The target is a bacterial SUI1 domain-containing protein.

Target sequence: MSDRPVYSTDPDWGKPGTPRQPEPVRLCFARGAKGSGVTRMERLVMHPTHKDRMLSALKKHLGCGGTLKDGSFEFQGDHRDKLEKYLLGQGYKVRRVGG

Starting nanobody, numbered sequentially along the chain: QVQLQESGGGLVQPGGSLRLSCAASGFNFSDYLMYWVRQAPEKGLEWVSTIIQFIDVSYYKDSVKGRFTVSRDNAKNTLYLQMNSLKPEDAAQYYCARLVISRDTGERYLLRGQGTQVTVSS

Folding the sequences together gives this model.
Amino acid sequence: MSDRPVYSTDPDWGKPGTPRQPEPVRLCFARGAKGSGVTRMERLVMHPTHKDRMLSALKKHLGCGGTLKDGSFEFQGDHRDKLEKYLLGQGYKVRRVGG
Amino acid sequence: QVQLQESGGGLVQPGGSLRLSCAASGFNFSDYLMYWVRQAPEKGLEWVSTIIQFIDVSYYKDSVKGRFTVSRDNAKNTLYLQMNSLKPEDAAQYYCARLVISRDTGERYLLRGQGTQVTVSS
């Protein structure tokens, strides 16, 4: 096992090239009829072309449909757990809202 | 278990080249920001390079830009660092790392391997 966490004190590490994110990315799930629903991912600050690439990657990863609407992502189904894990892996703070 | 295994370090003369490899396992490699960082004796951990996989973009510390190239092979879960025109100041233990952000506190830390030593001397 080579799992060796180190708390960084280097101010240059982190996410160069990712826009500074003033608030956590918001995740919510809107339930529909008969177990349907939409997961929304909101307030991600990112260049629009990078959002298009992220959408494509996430649709493939989640195996579901998804769209961008007014800078926010929507995905078919409840994907809050997978999306949270993904966003944390990409260096974003996440807040779940609603439910 | 998350594992990162660096290799490819060694002794090289100034102006020489080395290619570092990092084998990753225990997580979905392409879903994470991956870093190269380094540490010289009695110094803190220094950021070297980042690769953002979903947009295929790489970033470098200014002092290595134009000399180092980060790349990846997602089919092999392997991260690479090509280091050219090596200088004595590049001598360090090199680590690949995966960023982790604590869900609760927002605290950032790195999960890294054992590292591989790069020595630059005549």

All structures and binding outcomes described here are computed rather than measured.

The first variant, I101V, shortens a CDR3 side chain that rests against target L88, G91 and Y92. It is predicted to bind better than the start and becomes the baseline. Valine keeps L88 and G91 and exchanges Y92 for K93, while binder I52 gains target G17. The smaller branched side chain may sit more easily here.

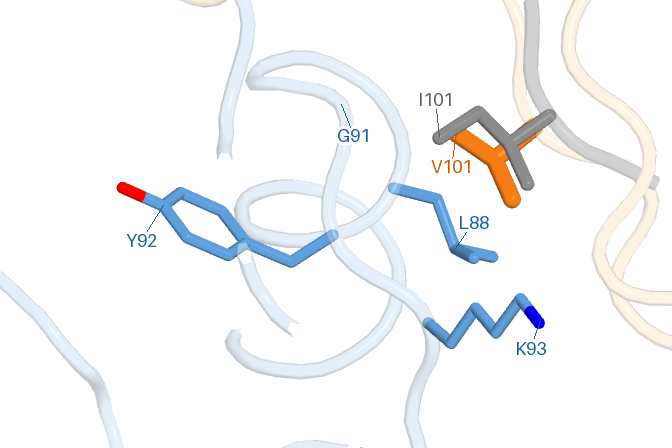
I101V beside target L88, G91, Y92 and K93, with the old side chain gray, the new one orange and target residues blue. Here and below, any dashes link polar atoms that lie close in one sampled model; only those that persist from model to model count as bonds in the text.

L111I alters a CDR3 leucine lying against target P5. Predicted binding is about the same, and the baseline stands. Isoleucine makes no lasting contact, suggesting that the P5 contact contributes little.

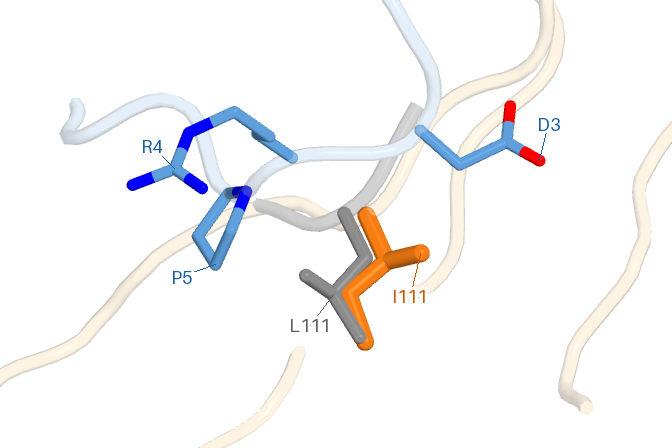
L111I near target D3, R4 and P5.

R108I replaces a CDR3 arginine that touches target W13 and hydrogen-bonds to the backbone of P19 and G91. The edit is computed to be strongly unfavorable and is dropped. The binder cannot be placed reliably, possibly because the isoleucine side chain cannot supply those bonds.

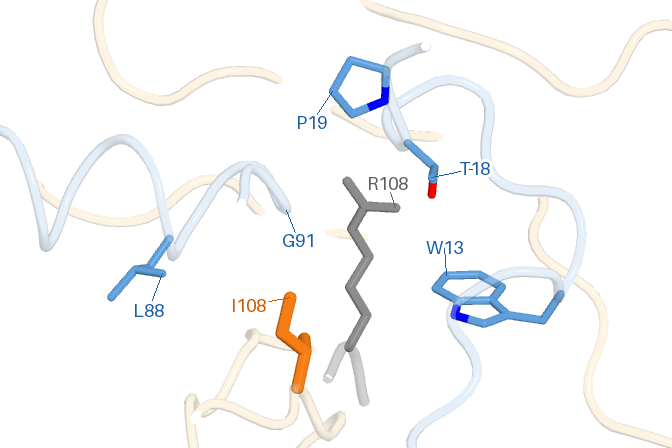
R108I with target W13, T18, P19, L88 and G91.

Y32F, F54L and L111Y come together. In the baseline, Y32 in CDR1 touches target G89, F54 in CDR2 lies against M46, R53, M54 and Q90, and L111 meets P5. The variant is predicted to bind worse and is set aside. F32 keeps its contact, L54 shifts to target M54, A57 and L58, and Y111 only grazes R4. Losing the ring at binder position 54 is a plausible cause, though no edit is isolated.

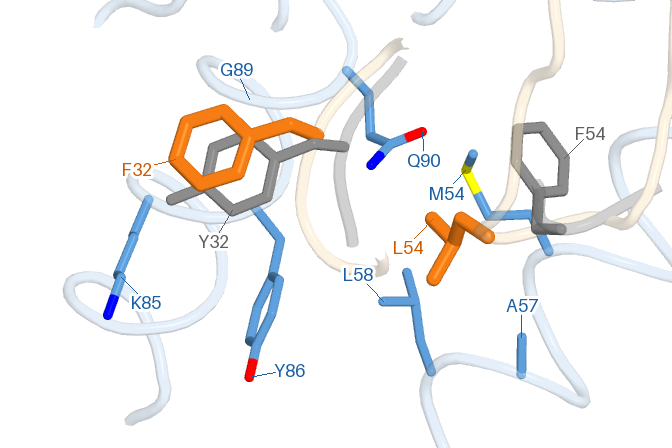
F54L and Y32F among target M54, A57, L58, G89 and Q90.

L33T changes a CDR1 leucine that contacts target Q90 and shares a backbone hydrogen bond with G89. The variant is predicted to bind far worse and is not kept. No reliable complex emerges, and threonine may be too small or polar to support this part of the loop.

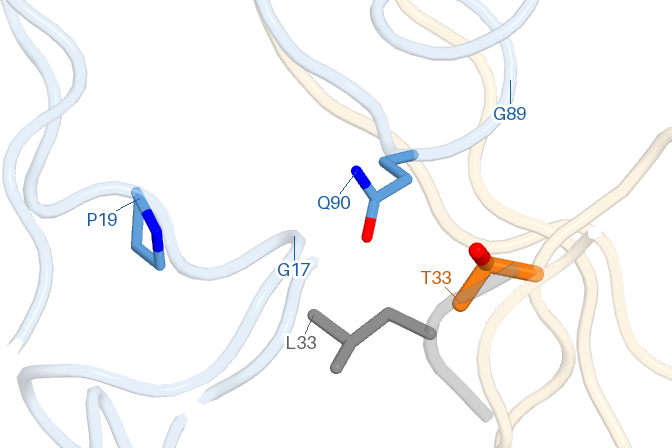
L33T near target G17, P19, G89 and Q90.

Another variant combines Y59E in CDR2 with V101Y and L111W. Y59 touches target P16 and G17, V101 meets L88, G91 and K93, and L111 rests on P5. The combination is computed to be highly unfavorable, leaving the baseline in place. There is no dependable structure to explain why. Crowding at position 101 is possible, but so is harm from the new charge or the tryptophan.

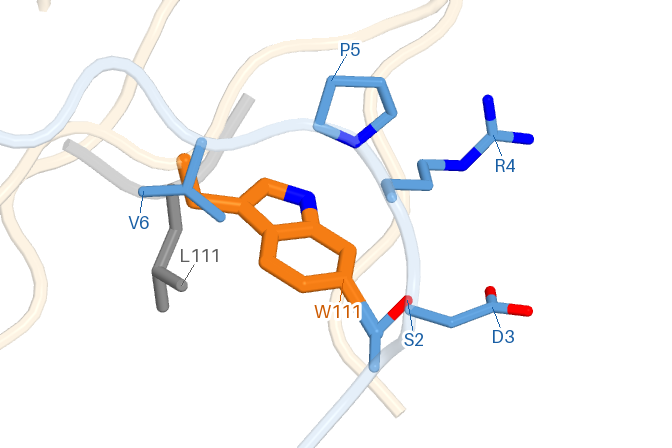
L111W alongside target residues S2 to V6.

F54N replaces the ring that lies against target M46, R53, M54 and Q90. It is predicted to bind worse and is discarded. Asparagine hydrogen-bonds to target Y86, which loses its contact with binder D31. The polar bond apparently does not make up for an aromatic face covering the methionines.

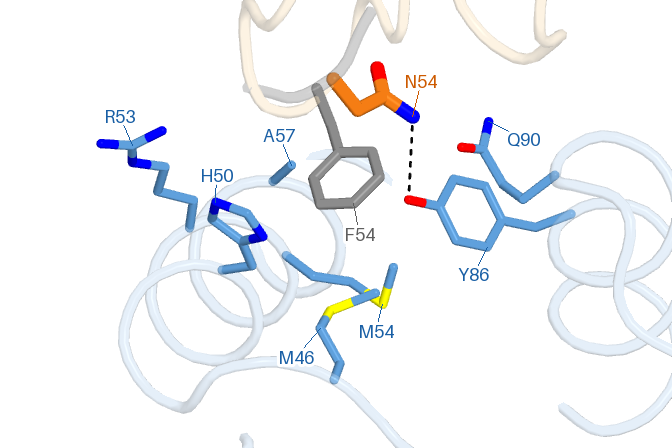
F54N with target M46, R53, M54, Y86 and Q90.

L33E puts an acid in place of the leucine beside target G89 and Q90. The edit is computed to be strongly unfavorable and is not retained. The binding mode is again uncertain. Together with L33T, this suggests that the position needs a nonpolar side chain.

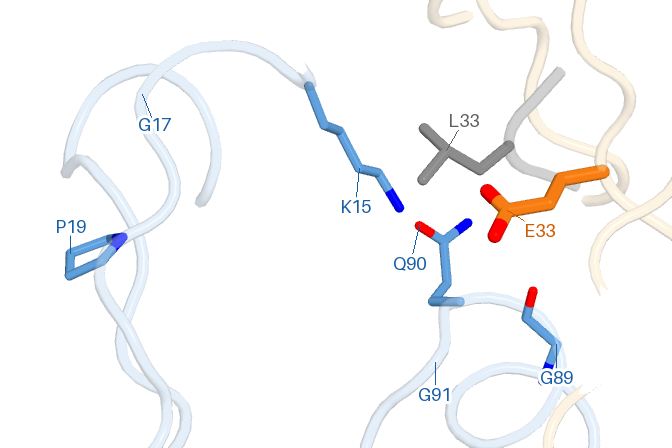
L33E near target K15, G17, P19, G89 and Q90.

D31N neutralizes a CDR1 aspartate that touches target Y86 and hydrogen-bonds through its backbone to Q90. The variant is predicted to bind far better and becomes the baseline. Asparagine keeps both contacts and adds a hydrogen bond to target H61, while binder R108 moves from target W13 to T18. The amide can donate a hydrogen bond, which the carboxylate cannot, and this probably suits the histidine.

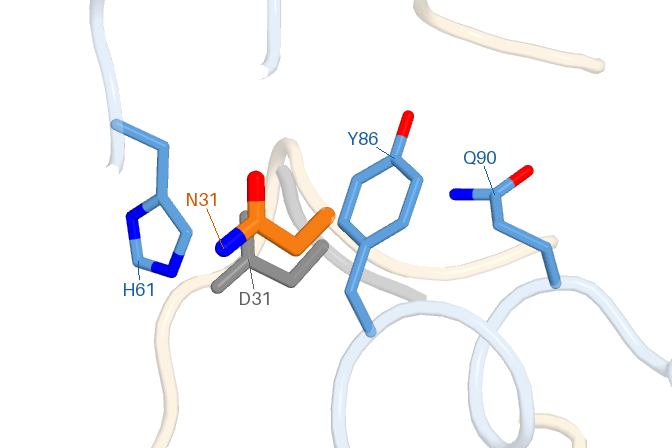
D31N beside target H61, Y86 and Q90.

N31L exchanges that amide, bonded to target H61, for a hydrocarbon of similar size. It is predicted to bind far worse, so N31 stays. Leucine touches H61 and Y86 and retains the backbone bond to Q90, but cannot hydrogen-bond to the histidine. Filling the space thus appears insufficient.

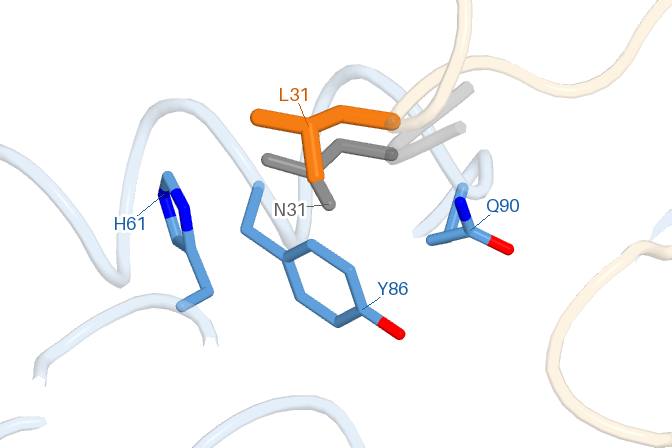
N31L beside target H61, Y86 and Q90.

R103F replaces a CDR3 arginine that forms a salt bridge with target E84, touches L88 and lies near the similarly charged R96. The edit is computed to be highly unfavorable and is dropped. No trustworthy complex results. Losing the salt bridge likely outweighs any relief from repulsion.

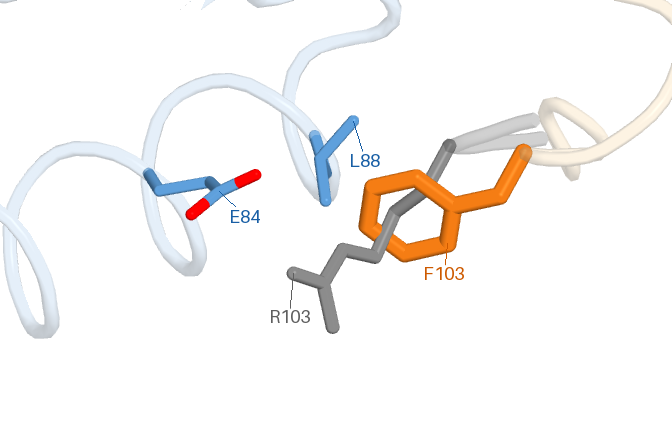
R103F with target E84 and L88.

G106D, R108V and L111F all fall in CDR3. G106 and L111 only brush target K93 and R4, respectively, while R108 contacts T18 and bonds to the backbone of P19 and G91. The variant is computed to be roughly neutral, and the baseline is unchanged. D106 meets target K93 and forms a salt bridge with R95, V108 pairs its backbone with that of S8, and F111 stays peripheral. These new bonds may offset the loss of arginine, which would explain the contrast with R108I.

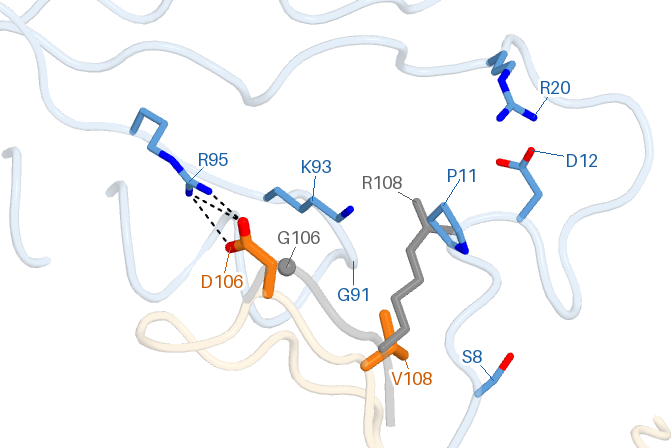
R108V and G106D among target S8, G91, K93 and R95.

N31D, Y32F and Y109V affect the asparagine bonded to target H61, the tyrosine against G89 and a CDR3 tyrosine against Y7. The variant is predicted to bind worse and is set aside. F32 and V109 keep their partners, but D31 loses the H61 bond. Given the earlier D31N result, the reversal is the likeliest cause, although the other edits may contribute.

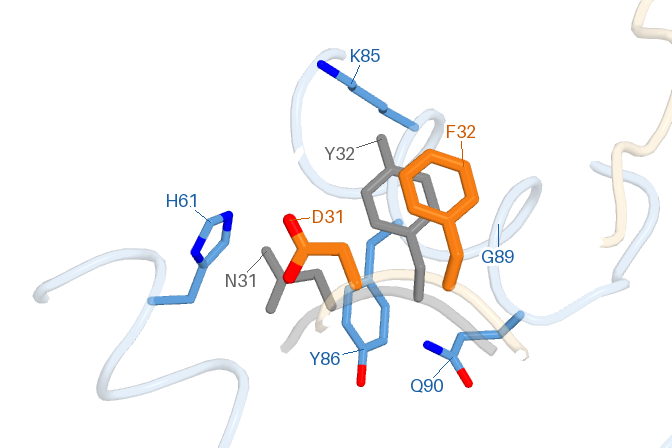
N31D and Y32F near target H61, Y86, G89 and Q90.

L110N changes a CDR3 leucine that lies against target V6 and W13 and pairs with the V6 backbone. The edit is computed to be unfavorable and is not kept. Asparagine loses V6 and only skims W13, suggesting that nonpolar contact helps hold this stretch of backbone against the target.

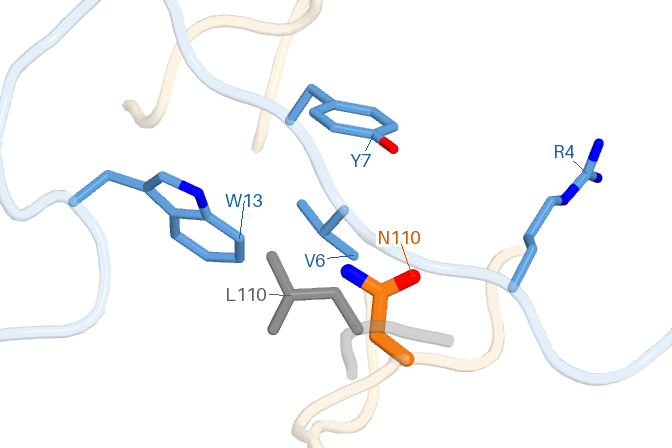
L110N with target R4, V6, Y7 and W13.

L33I, Y59K and L110V alter the leucine at target G89 and Q90, the tyrosine on P16 and G17, and the leucine on V6 and W13. The variant is predicted to bind better, and all three edits enter the baseline. I33 keeps its contacts and adds target T18, while K59 retains only G17. V110 still touches W13 but now pairs with the backbone of S8. Binder Y35 also trades a hydrogen bond to target T18 for bonds to the backbone of K15 and P16. The target's N-terminal loop may fit more closely in this arrangement, but no single edit can be credited.

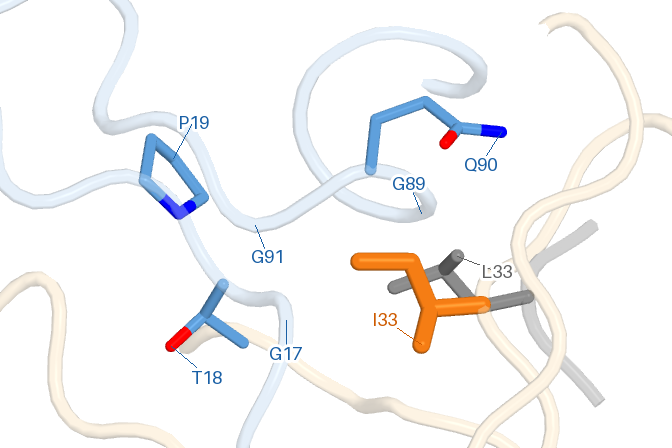
L33I near target T18, G89 and Q90.

Y35F removes the hydroxyl from the CDR1 tyrosine that contacts target W13, K15 and P16 and bonds to the backbone of the latter two. It is predicted to bind worse, so Y35 stays. Phenylalanine keeps only W13, and binder R108 loses a hydrogen bond to target T18. The hydroxyl probably helps pin this loop in place.

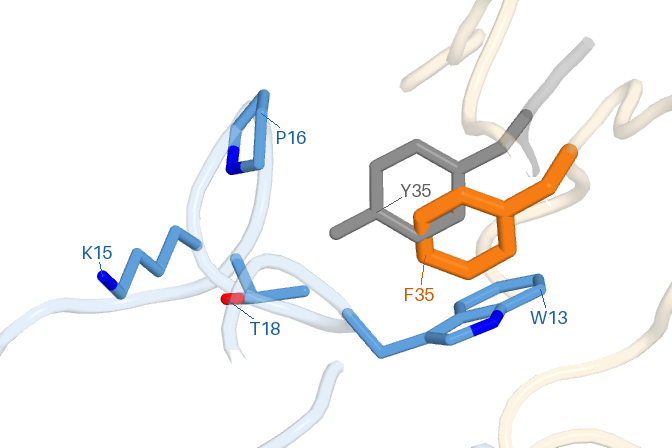
Y35F with target W13, K15, P16 and T18.

The best design overall carries D31N, L33I, Y59K, I101V and L110V, and is predicted to bind far better than the start.

Final sequence: QVQLQESGGGLVQPGGSLRLSCAASGFNFSNYIMYWVRQAPEKGLEWVSTIIQFIDVSKYKDSVKGRFTVSRDNAKNTLYLQMNSLKPEDAAQYYCARLVVSRDTGERYVLRGQGTQVTVSS

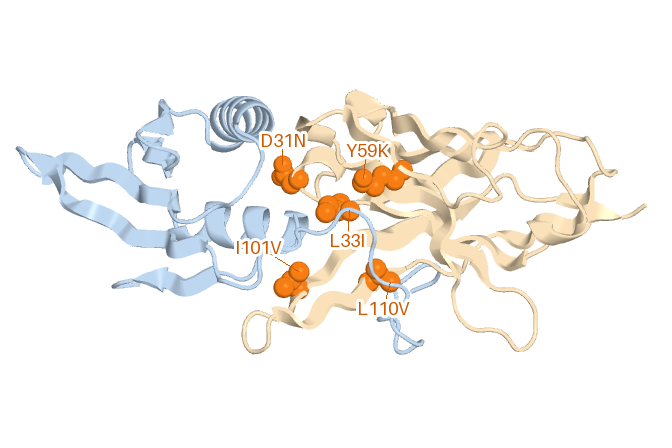
The final complex, with the target pale blue, the binder pale orange and side chains that differ from the start as orange spheres.

The predictions favor a binder that engages both the target's helices and its N-terminal loop. On the helices, they favor asparagine at binder position 31 to bond with H61, leucine or isoleucine at 33 beside G89 and Q90, and phenylalanine at 54 over M46 and M54. A compact valine at 101 suits target L88 and G91, and arginine at 103 complements E84.

Along the loop, they favor tyrosine at 35 to bond with the target backbone and a nonpolar residue at 110 against W13. Arginine at 108 reaches the backbone of target P19 and G91, and its replacement is tolerated only alongside other edits. Position 111 appears to matter less. The changes to avoid, by these predictions, are aspartate or leucine at 31, polar residues at 33, 54 or 110, loss of the hydroxyl at 35, and a lone hydrophobic substitution for either arginine.